User: The target is pig major seminal plasma glycoprotein PSP-I: MKLGSAIPWALLFSTATLISTGWGLDYHACGGRLTDDYGTIFTYKGPKTECVWTLQVDPKYKLLVSIPTLNLTCGKEYVEILEGAPGSKSLGKFCEGLSILNRGSSGMTVKYKRDSGHPASPYEIIFLRDSQG

The starting minibinder is: GLKTFTATVTVDGEEKTFTPEFEPGDALEAFADLLEEALAALGKTRENRREIHRAMFEQFHRYLKANQ

Backbone model:
Amino acid sequence: MKLGSAIPWALLFSTATLISTGWGLDYHACGGRLTDDYGTIFTYKGPKTECVWTLQVDPKYKLLVSIPTLNLTCGKEYVEILEGAPGSKSLGKFCEGLSILNRGSSGMTVKYKRDSGHPASPYEIIFLRDSQG
Amino acid sequence: GLKTFTATVTVDGEEKTFTPEFEPGDALEAFADLLEEALAALGKTRENRREIHRAMFEQFHRYLKANQ
């Protein structure tokens, strides 16, 4: 009789200890200063029609903002990514697209805007900050 | 010396492993290039692209924490 289904505890511990939960922060509010190293901006469901998120303006940090898929109502809503603080150079206004990826090295701004009276479409915007160089 | 990062992505039952090498200050740029490469190779559907993003960002964030 064979009980070969026993997985070595050491191997399971090695793989299981890599499973981490909850360190990425979910942002649901309309705008704000994003201070975590990794997180996700989700659709704001309240009445404001323009939301502005600012990521790190400290020049020693490198930044990545990515939108896996974007499926807004073109002409009614958009996401805009700026290279720096609010008012900085626009890297683009996006309403639809796949794998929209933008890099920054001194700060970035993410804006969402929709027309008054138009409901917000779902969106998911990932950010990551490399504070280690 | 050069650093390395290993990312493994599984979509549609296919597993691919990417192991870029980069100078210490270039980790994020190397990751961004790798993500674009993975998306080009495996990102045939919107759902595949979402899974690739999730898996690679999570693995890269883990790399950054381990190399503090």

Reply: All structures and binding effects discussed here are computed estimates, with no experimental test behind them.

User: The binder's Phe31, in helix 1, rests against target Leu64. What does Phe31Tyr do?

Reply: It is expected to reduce affinity. Tyr31 also reaches target Leu128, but binder Phe57 loses target Leu64 and Ser66. The added hydroxyl may disturb the hydrophobic packing.

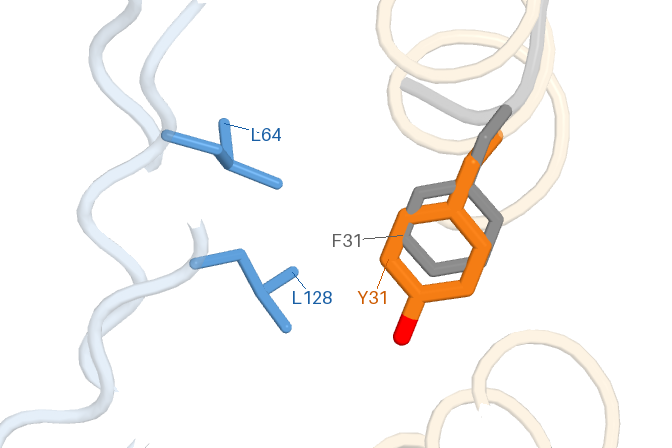
Phe31Tyr beside target Leu64 and Leu128, with the old side chain gray, the new one orange and target residues blue. In every panel, a dashed line is a polar contact in that particular model; only those that persist from model to model count as bonds in the text.

User: Arg62, in binder helix 2, has no lasting target contact. How does Arg62Ser fare?

Reply: Predicted affinity is about the same, although the binder shifts position. Serine makes no stable contact either, and the starting design remains the parent sequence.

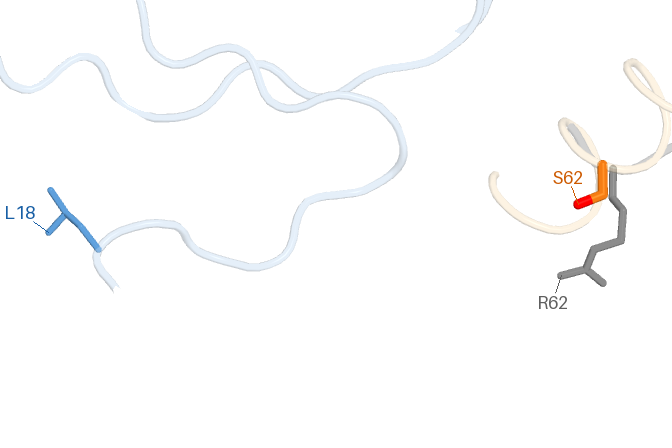
Arg62Ser with target Leu18.

User: Phe57, in binder helix 2, nestles among target Tyr38, Leu64, Ser66, Ile126 and Leu128. What about Phe57Val?

Reply: This mutant is predicted to bind more weakly. Valine retains only target Tyr38, and the salt bridges from binder Asp33 and Glu36 to target Arg103 disappear. It is probably too small to cover this largely hydrophobic patch.

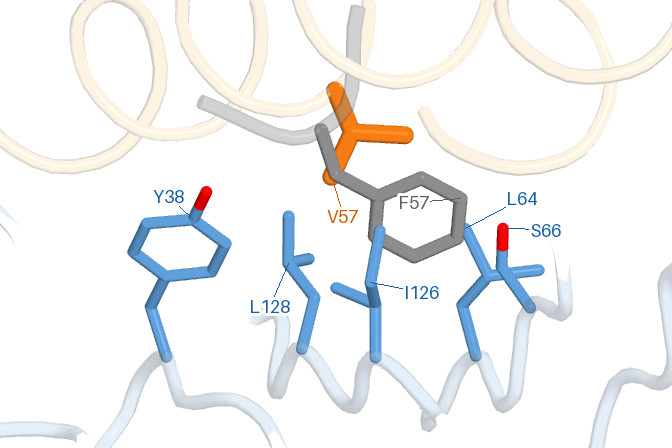
Phe57Val with target Tyr38, Leu64, Ser66, Ile126 and Leu128.

User: Next come Glu36Leu, Arg49Ala and Arg62Glu together. Binder Glu36, in helix 1, touches target Leu101 and pairs with Arg103. In helix 2, binder Arg49 lies against target Leu98, while Arg62 has no partner.

Reply: The combination is expected to reduce affinity. Leu36 keeps target Leu101 but cannot form the salt bridge, Ala49 only grazes target Pro68 and Ser99, and Glu62 stays unengaged. The lost charge pair may matter, though its effect is not isolated.

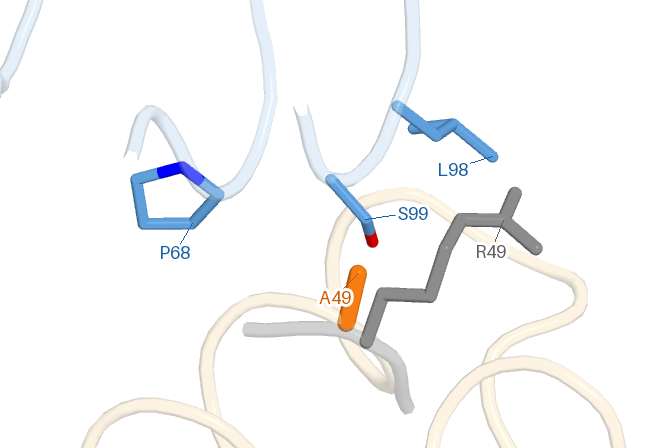
Arg49Ala with target Pro68, Leu98 and Ser99.

User: And Phe57Ile, replacing the ring that spans the patch around target Ile126?

Reply: Weaker binding is predicted. Isoleucine reaches target Tyr38 and Ile126 but loses Leu64, Ser66 and Leu128. Hydrophobicity alone seems insufficient without the ring's breadth.

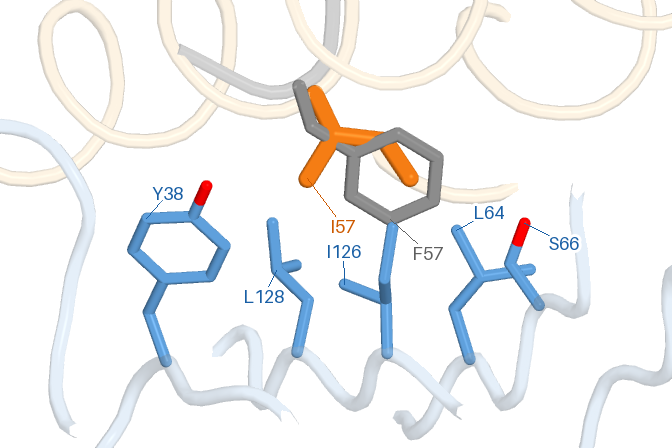
Phe57Ile with target Tyr38, Leu64, Ser66, Ile126 and Leu128.

User: What about Arg50Phe, Phe57Leu and Gln68Asn? Binder Arg50, in helix 2, pairs with target Glu124, Phe57 covers the hydrophobic patch, and terminal Gln68 brushes target Gln132.

Reply: This mutant is predicted to bind more weakly. Phe50 touches target Pro68 and Glu124 without a salt bridge, and Leu57 holds only target Ile126. Asn68 gains a hydrogen bond to target Gln132, apparently too little to compensate.

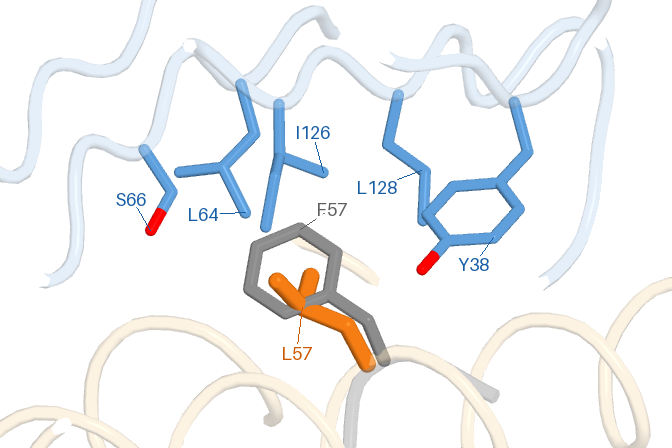
Phe57Leu with target Tyr38, Leu64, Ser66, Ile126 and Leu128.

User: Suppose Phe57Leu, in that same patch, accompanies Leu35Glu and Arg54Gln. Binder Leu35, in helix 1, contacts target Leu101, and Arg54, in helix 2, skims target Tyr38.

Reply: These mutations are expected to reduce affinity greatly, and no reliable bound arrangement emerges. Placing a charge beside a leucine while removing the ring could undermine both helices' packing.

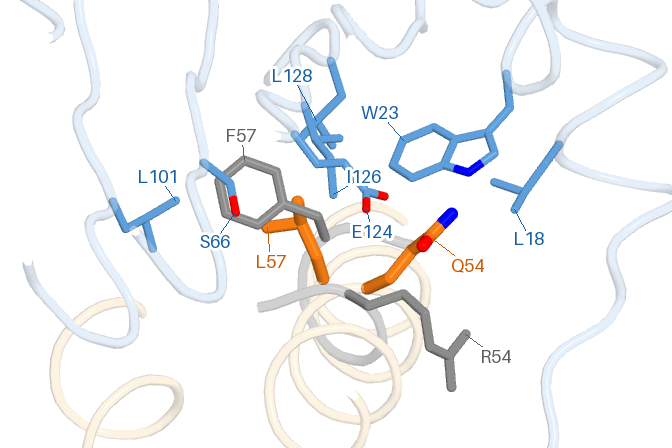
Phe57Leu and Arg54Gln with target residues including Trp23, Ile126 and Leu128.

User: How about Gly25Asp, His53Tyr and Gln68Asn? The binder's loop Gly25 hydrogen-bonds through its backbone to target Lys62. Binder His53, in helix 2, hydrogen-bonds to target Ser66 and touches Pro68 and Ser99, while binder Gln68 brushes target Gln132.

Reply: Far weaker binding is predicted, with the binder's placement uncertain. Tyrosine might fit poorly in histidine's place, or aspartate might strain the loop, but the causes cannot be separated.

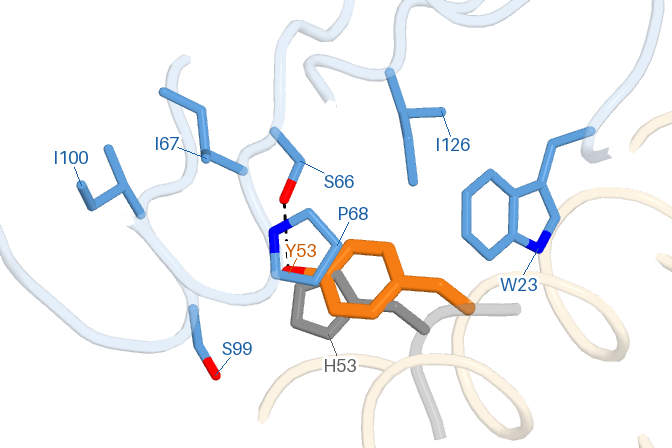
His53Tyr with target residues including Ser66, Pro68 and Ser99.

User: What does Arg49Asn do alone, given the arginine's contact with target Leu98?

Reply: It is expected to enhance affinity, and this mutant becomes the parent sequence. Asn49 hydrogen-bonds to target Ser99, while binder Arg46, in helix 2, gains a bond to the backbone of target Leu70. A shorter polar side chain may let the helix settle against this surface.

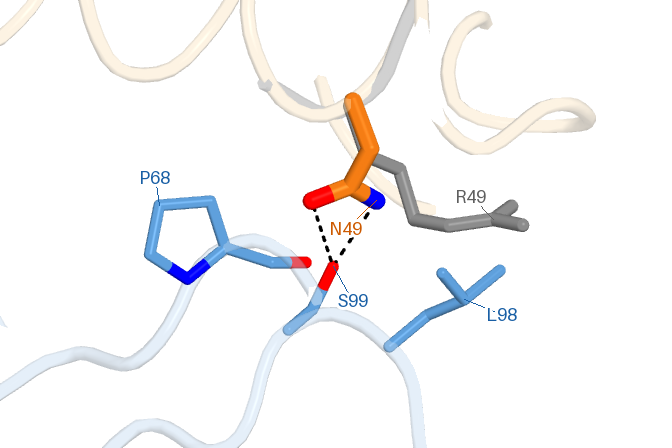
Arg49Asn with target Pro68, Leu98 and Ser99, the earlier binder superimposed on the new pose.

User: Now consider Ala27Ile, Arg46Lys and Phe57Leu. Binder Ala27, in helix 1, grazes target Asp130 and Gly133. Arg46 bonds to target Thr69 and Leu70 and touches Leu98, and Phe57 covers its patch.

Reply: The mutant is predicted to bind much more weakly. Ile27 still only grazes the target. Lys46 trades its bonds for one to target Asn71, and Leu57 touches target Trp23, Ile126 and Leu128 but loses Tyr38, Leu64 and Ser66. Either substitution in helix 2 could be costly.

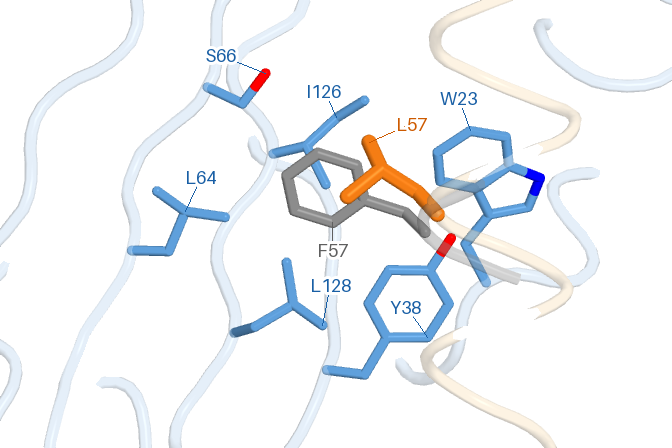
Phe57Leu with target Trp23, Tyr38, Leu64, Ser66, Ile126 and Leu128.

User: What about Arg62Glu alone, where the binder's arginine has no target partner?

Reply: Affinity is expected to stay about the same, and the parent sequence stands. Glutamate finds no partner either, which probably explains why charge reversal is tolerated.

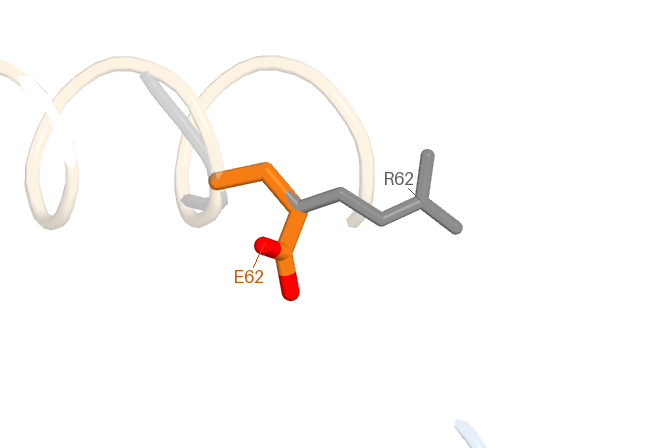
Arg62Glu, with no target residue near enough to draw.

User: Binder Glu29, in helix 1, currently forms a salt bridge with target Arg103. How does Glu29Asp compare?

Reply: Predicted binding is essentially unchanged, so the mutation is not kept. Asp29 pairs with both target Lys62 and Arg103, suggesting that either acid suits this basic patch.

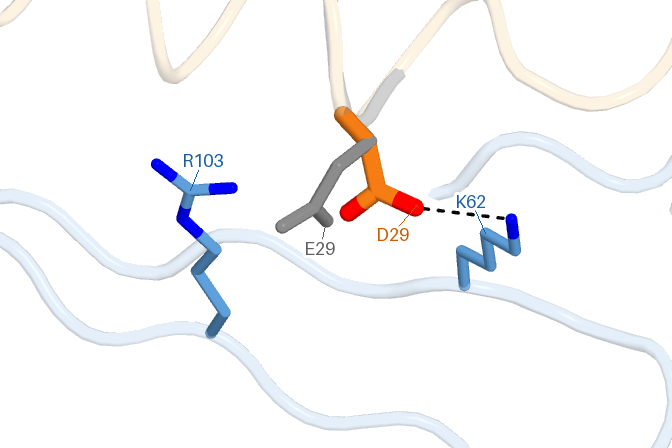
Glu29Asp with target Lys62 and Arg103.

User: Next are Leu28Tyr, Glu29Gln and Arg50Lys. Binder Leu28, in helix 1, contacts target Lys62, Leu63, Leu64 and Asp130. Glu29 pairs with target Arg103, and Arg50 pairs with target Glu124 and touches Trp23.

Reply: Together they are expected to reduce affinity sharply. Tyr28 bonds to the backbone of target Leu63 but loses Leu64, Gln29 only brushes target Arg103, and Lys50 moves to target Thr69. Losing salt bridges from both helices plausibly contributes.

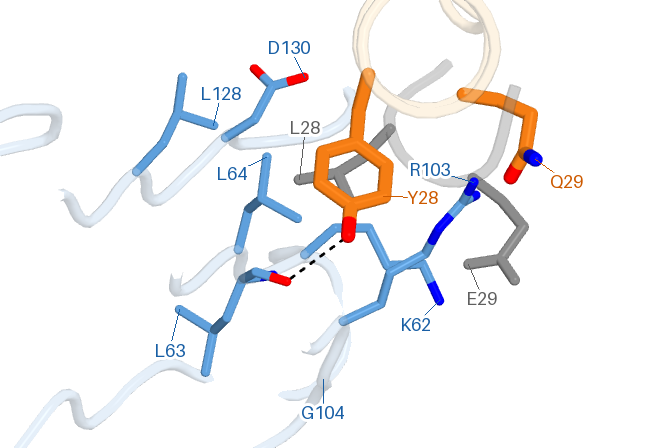
Leu28Tyr and Glu29Gln with target residues including Lys62, Leu63, Leu64 and Arg103.

User: What about Asp26Glu, Asn48Asp and Asn49Ser? Binder Asp26, in a loop, and Asn48, in helix 2, lack stable contacts, while Asn49 bonds to target Ser99.

Reply: This mutant is predicted to bind more tightly and becomes the parent sequence. Ser49 keeps the bond to target Ser99 and adds one to the backbone of target Pro68. Glu26 skims target Lys62, and Asp48 stays unengaged. Serine's compact hydroxyl offers a plausible explanation, but the credit belongs to the set.

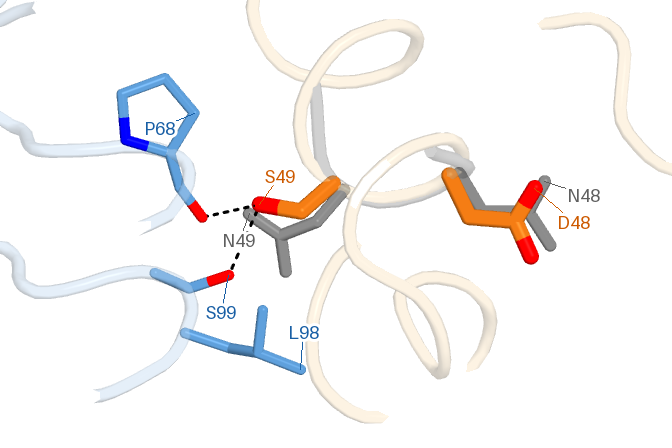
Asn49Ser and Asn48Asp with target Pro68, Leu98 and Ser99.

User: And Ala32Asn, Thr45Val and Ser49Asn? Binder Ala32, in helix 1, sits against target Leu64 and Arg103. The loop's Thr45 grazes target Leu98, and Ser49 bonds to target Pro68 and Ser99.

Reply: Much weaker binding is predicted, without a dependable model of the complex. Asn49 was accommodated earlier, so suspicion falls more on the other mutations, perhaps asparagine crowding the alanine's site.

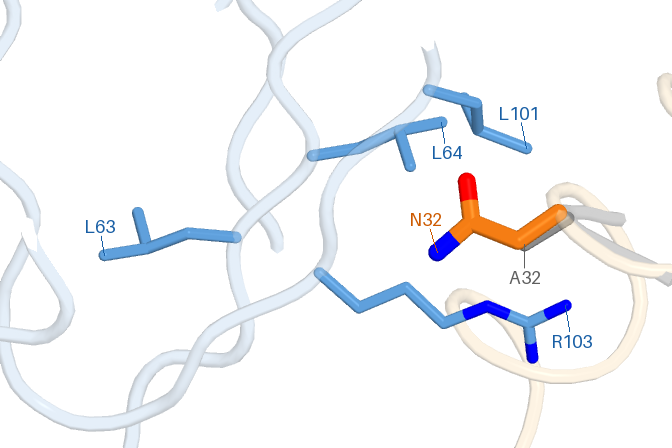
Ala32Asn with target Leu63, Leu64, Leu101 and Arg103, the mutant superimposed on the parent's pose.

User: How do Glu26Tyr, His53Trp and Glu58Asp fare? Binder Glu26 skims target Lys62. His53 bonds to target Ser66 and touches Pro68, Ser99 and Ile126, while binder Glu58, in helix 2, brushes target Gly22, Trp23 and Tyr38.

Reply: They are expected to reduce affinity. Tyr26 stays marginal, Asp58 bonds to target Tyr38, and Trp53 keeps histidine's partners except target Ile126. Binder Ala32 also loses target Leu64, so the bulkier ring may be nudging the helices out of place.

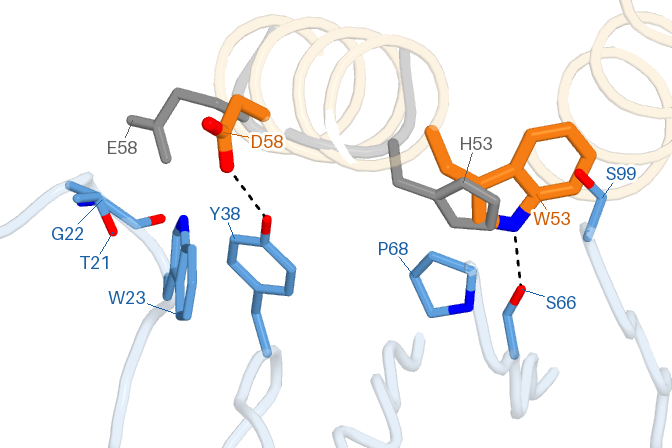
His53Trp and Glu58Asp with target residues including Tyr38, Ser66, Pro68 and Ser99.

User: Consider Leu39Met, Arg46Met and Ser49Arg. Binder Leu39, in helix 1, touches target Ser99. Arg46 bonds to target Thr69 and contacts Asn71 and Leu98, and Ser49 bonds to target Pro68 and Ser99.

Reply: The mutant is predicted to bind far more weakly. Met39 hardly reaches target Ser99, Met46 merely rests on target Thr69, and Arg49 returns to target Leu98. The hydrogen bonds from positions 46 and 49 vanish, probably loosening this end of helix 2.

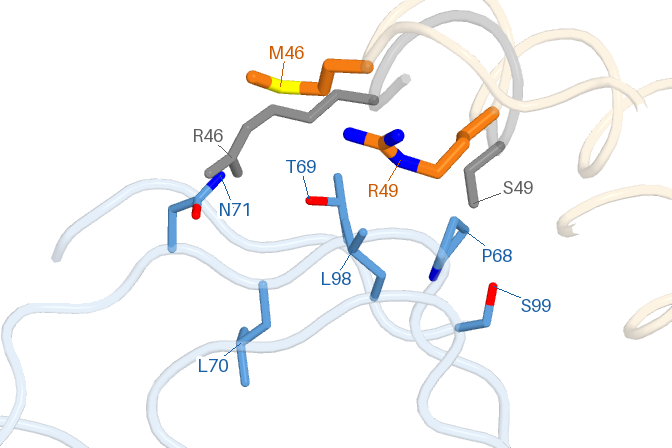
Arg46Met and Ser49Arg with target residues including Pro68, Thr69, Leu98 and Ser99.

User: What about Glu29Gln, Glu36Lys and His53Tyr? Both binder glutamates pair with target Arg103, Glu36 also touches target Leu101, and His53 bonds to target Ser66.

Reply: These are expected to reduce affinity severely, and the binder has no trustworthy placement. Neutralizing one acid and reversing the other likely spoils the attraction to target Arg103, while Tyr53 may add a poor fit.

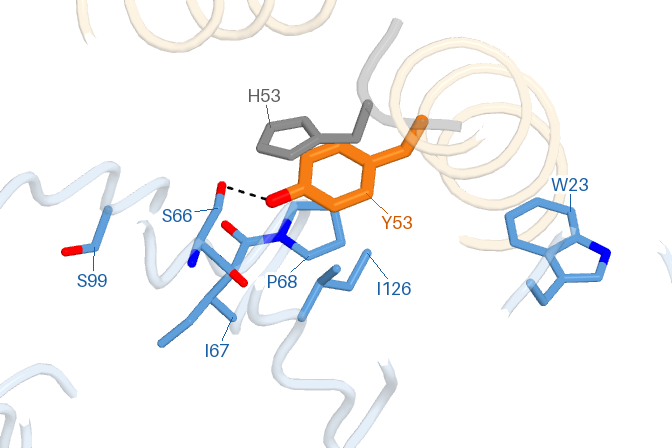
His53Tyr with target residues including Ser66, Pro68, Ser99 and Ile126.

User: Pro20, in binder strand 2, makes no lasting target contact. What does Pro20Thr do?

Reply: It is expected to enhance affinity and is carried forward. Thr20 has no stable target contact either, and binder Leu28 loses target Arg129, so the contacts do not explain the gain. Threonine may simply suit a strand better than proline.

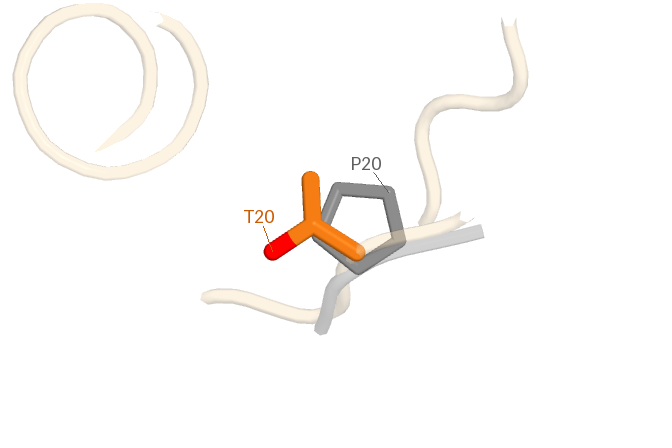
Pro20Thr, with no target residue near enough to draw.

User: Which design is best overall, and what does this target want?

Reply: That last mutant is best. It carries Pro20Thr, Asp26Glu, Asn48Asp and Arg49Ser relative to the start, has a confidently modeled interface, and is predicted to bind far more tightly.

Its sequence is: GLKTFTATVTVDGEEKTFTTEFEPGEALEAFADLLEEALAALGKTREDSREIHRAMFEQFHRYLKANQ

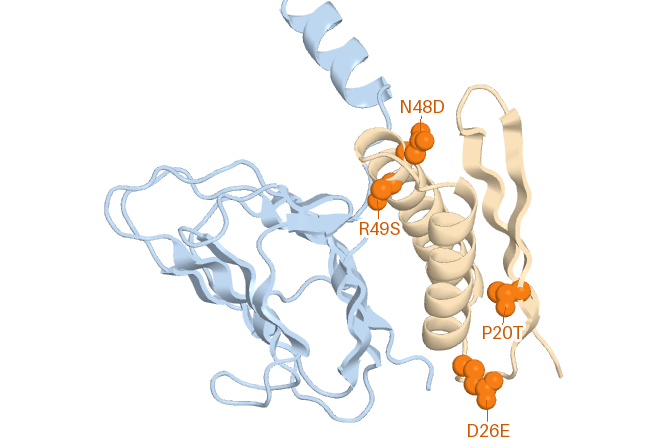
The final complex, with the target pale blue, the binder pale orange and side chains differing from the start as orange spheres.

The predictions favor a broad aromatic ring at binder position 57, covering target Tyr38, Leu64, Ser66, Ile126 and Leu128. Binder Leu28, Phe31 and a small Ala32 enclose target Leu64, while binder Phe60 covers target Leu128.

Around that core, they favor acids at binder positions 29, 33 and 36 facing target Arg103, with either glutamate or aspartate at 29. Helix 2 does best with Arg46 bonding near target Thr69, a short polar residue at 49 for target Ser99, Arg50 opposite target Glu124, and His53 bonding to target Ser66. Away from the interface, position 62 tolerates varied side chains and position 20 prefers threonine to proline.

The clearest things to avoid are smaller aliphatic residues at binder position 57 and tyrosine at 31. The predictions also disfavor larger rings at 53, removing the acids facing target Arg103, and replacing binder Arg46 or Arg50, though that evidence comes only from combined mutations.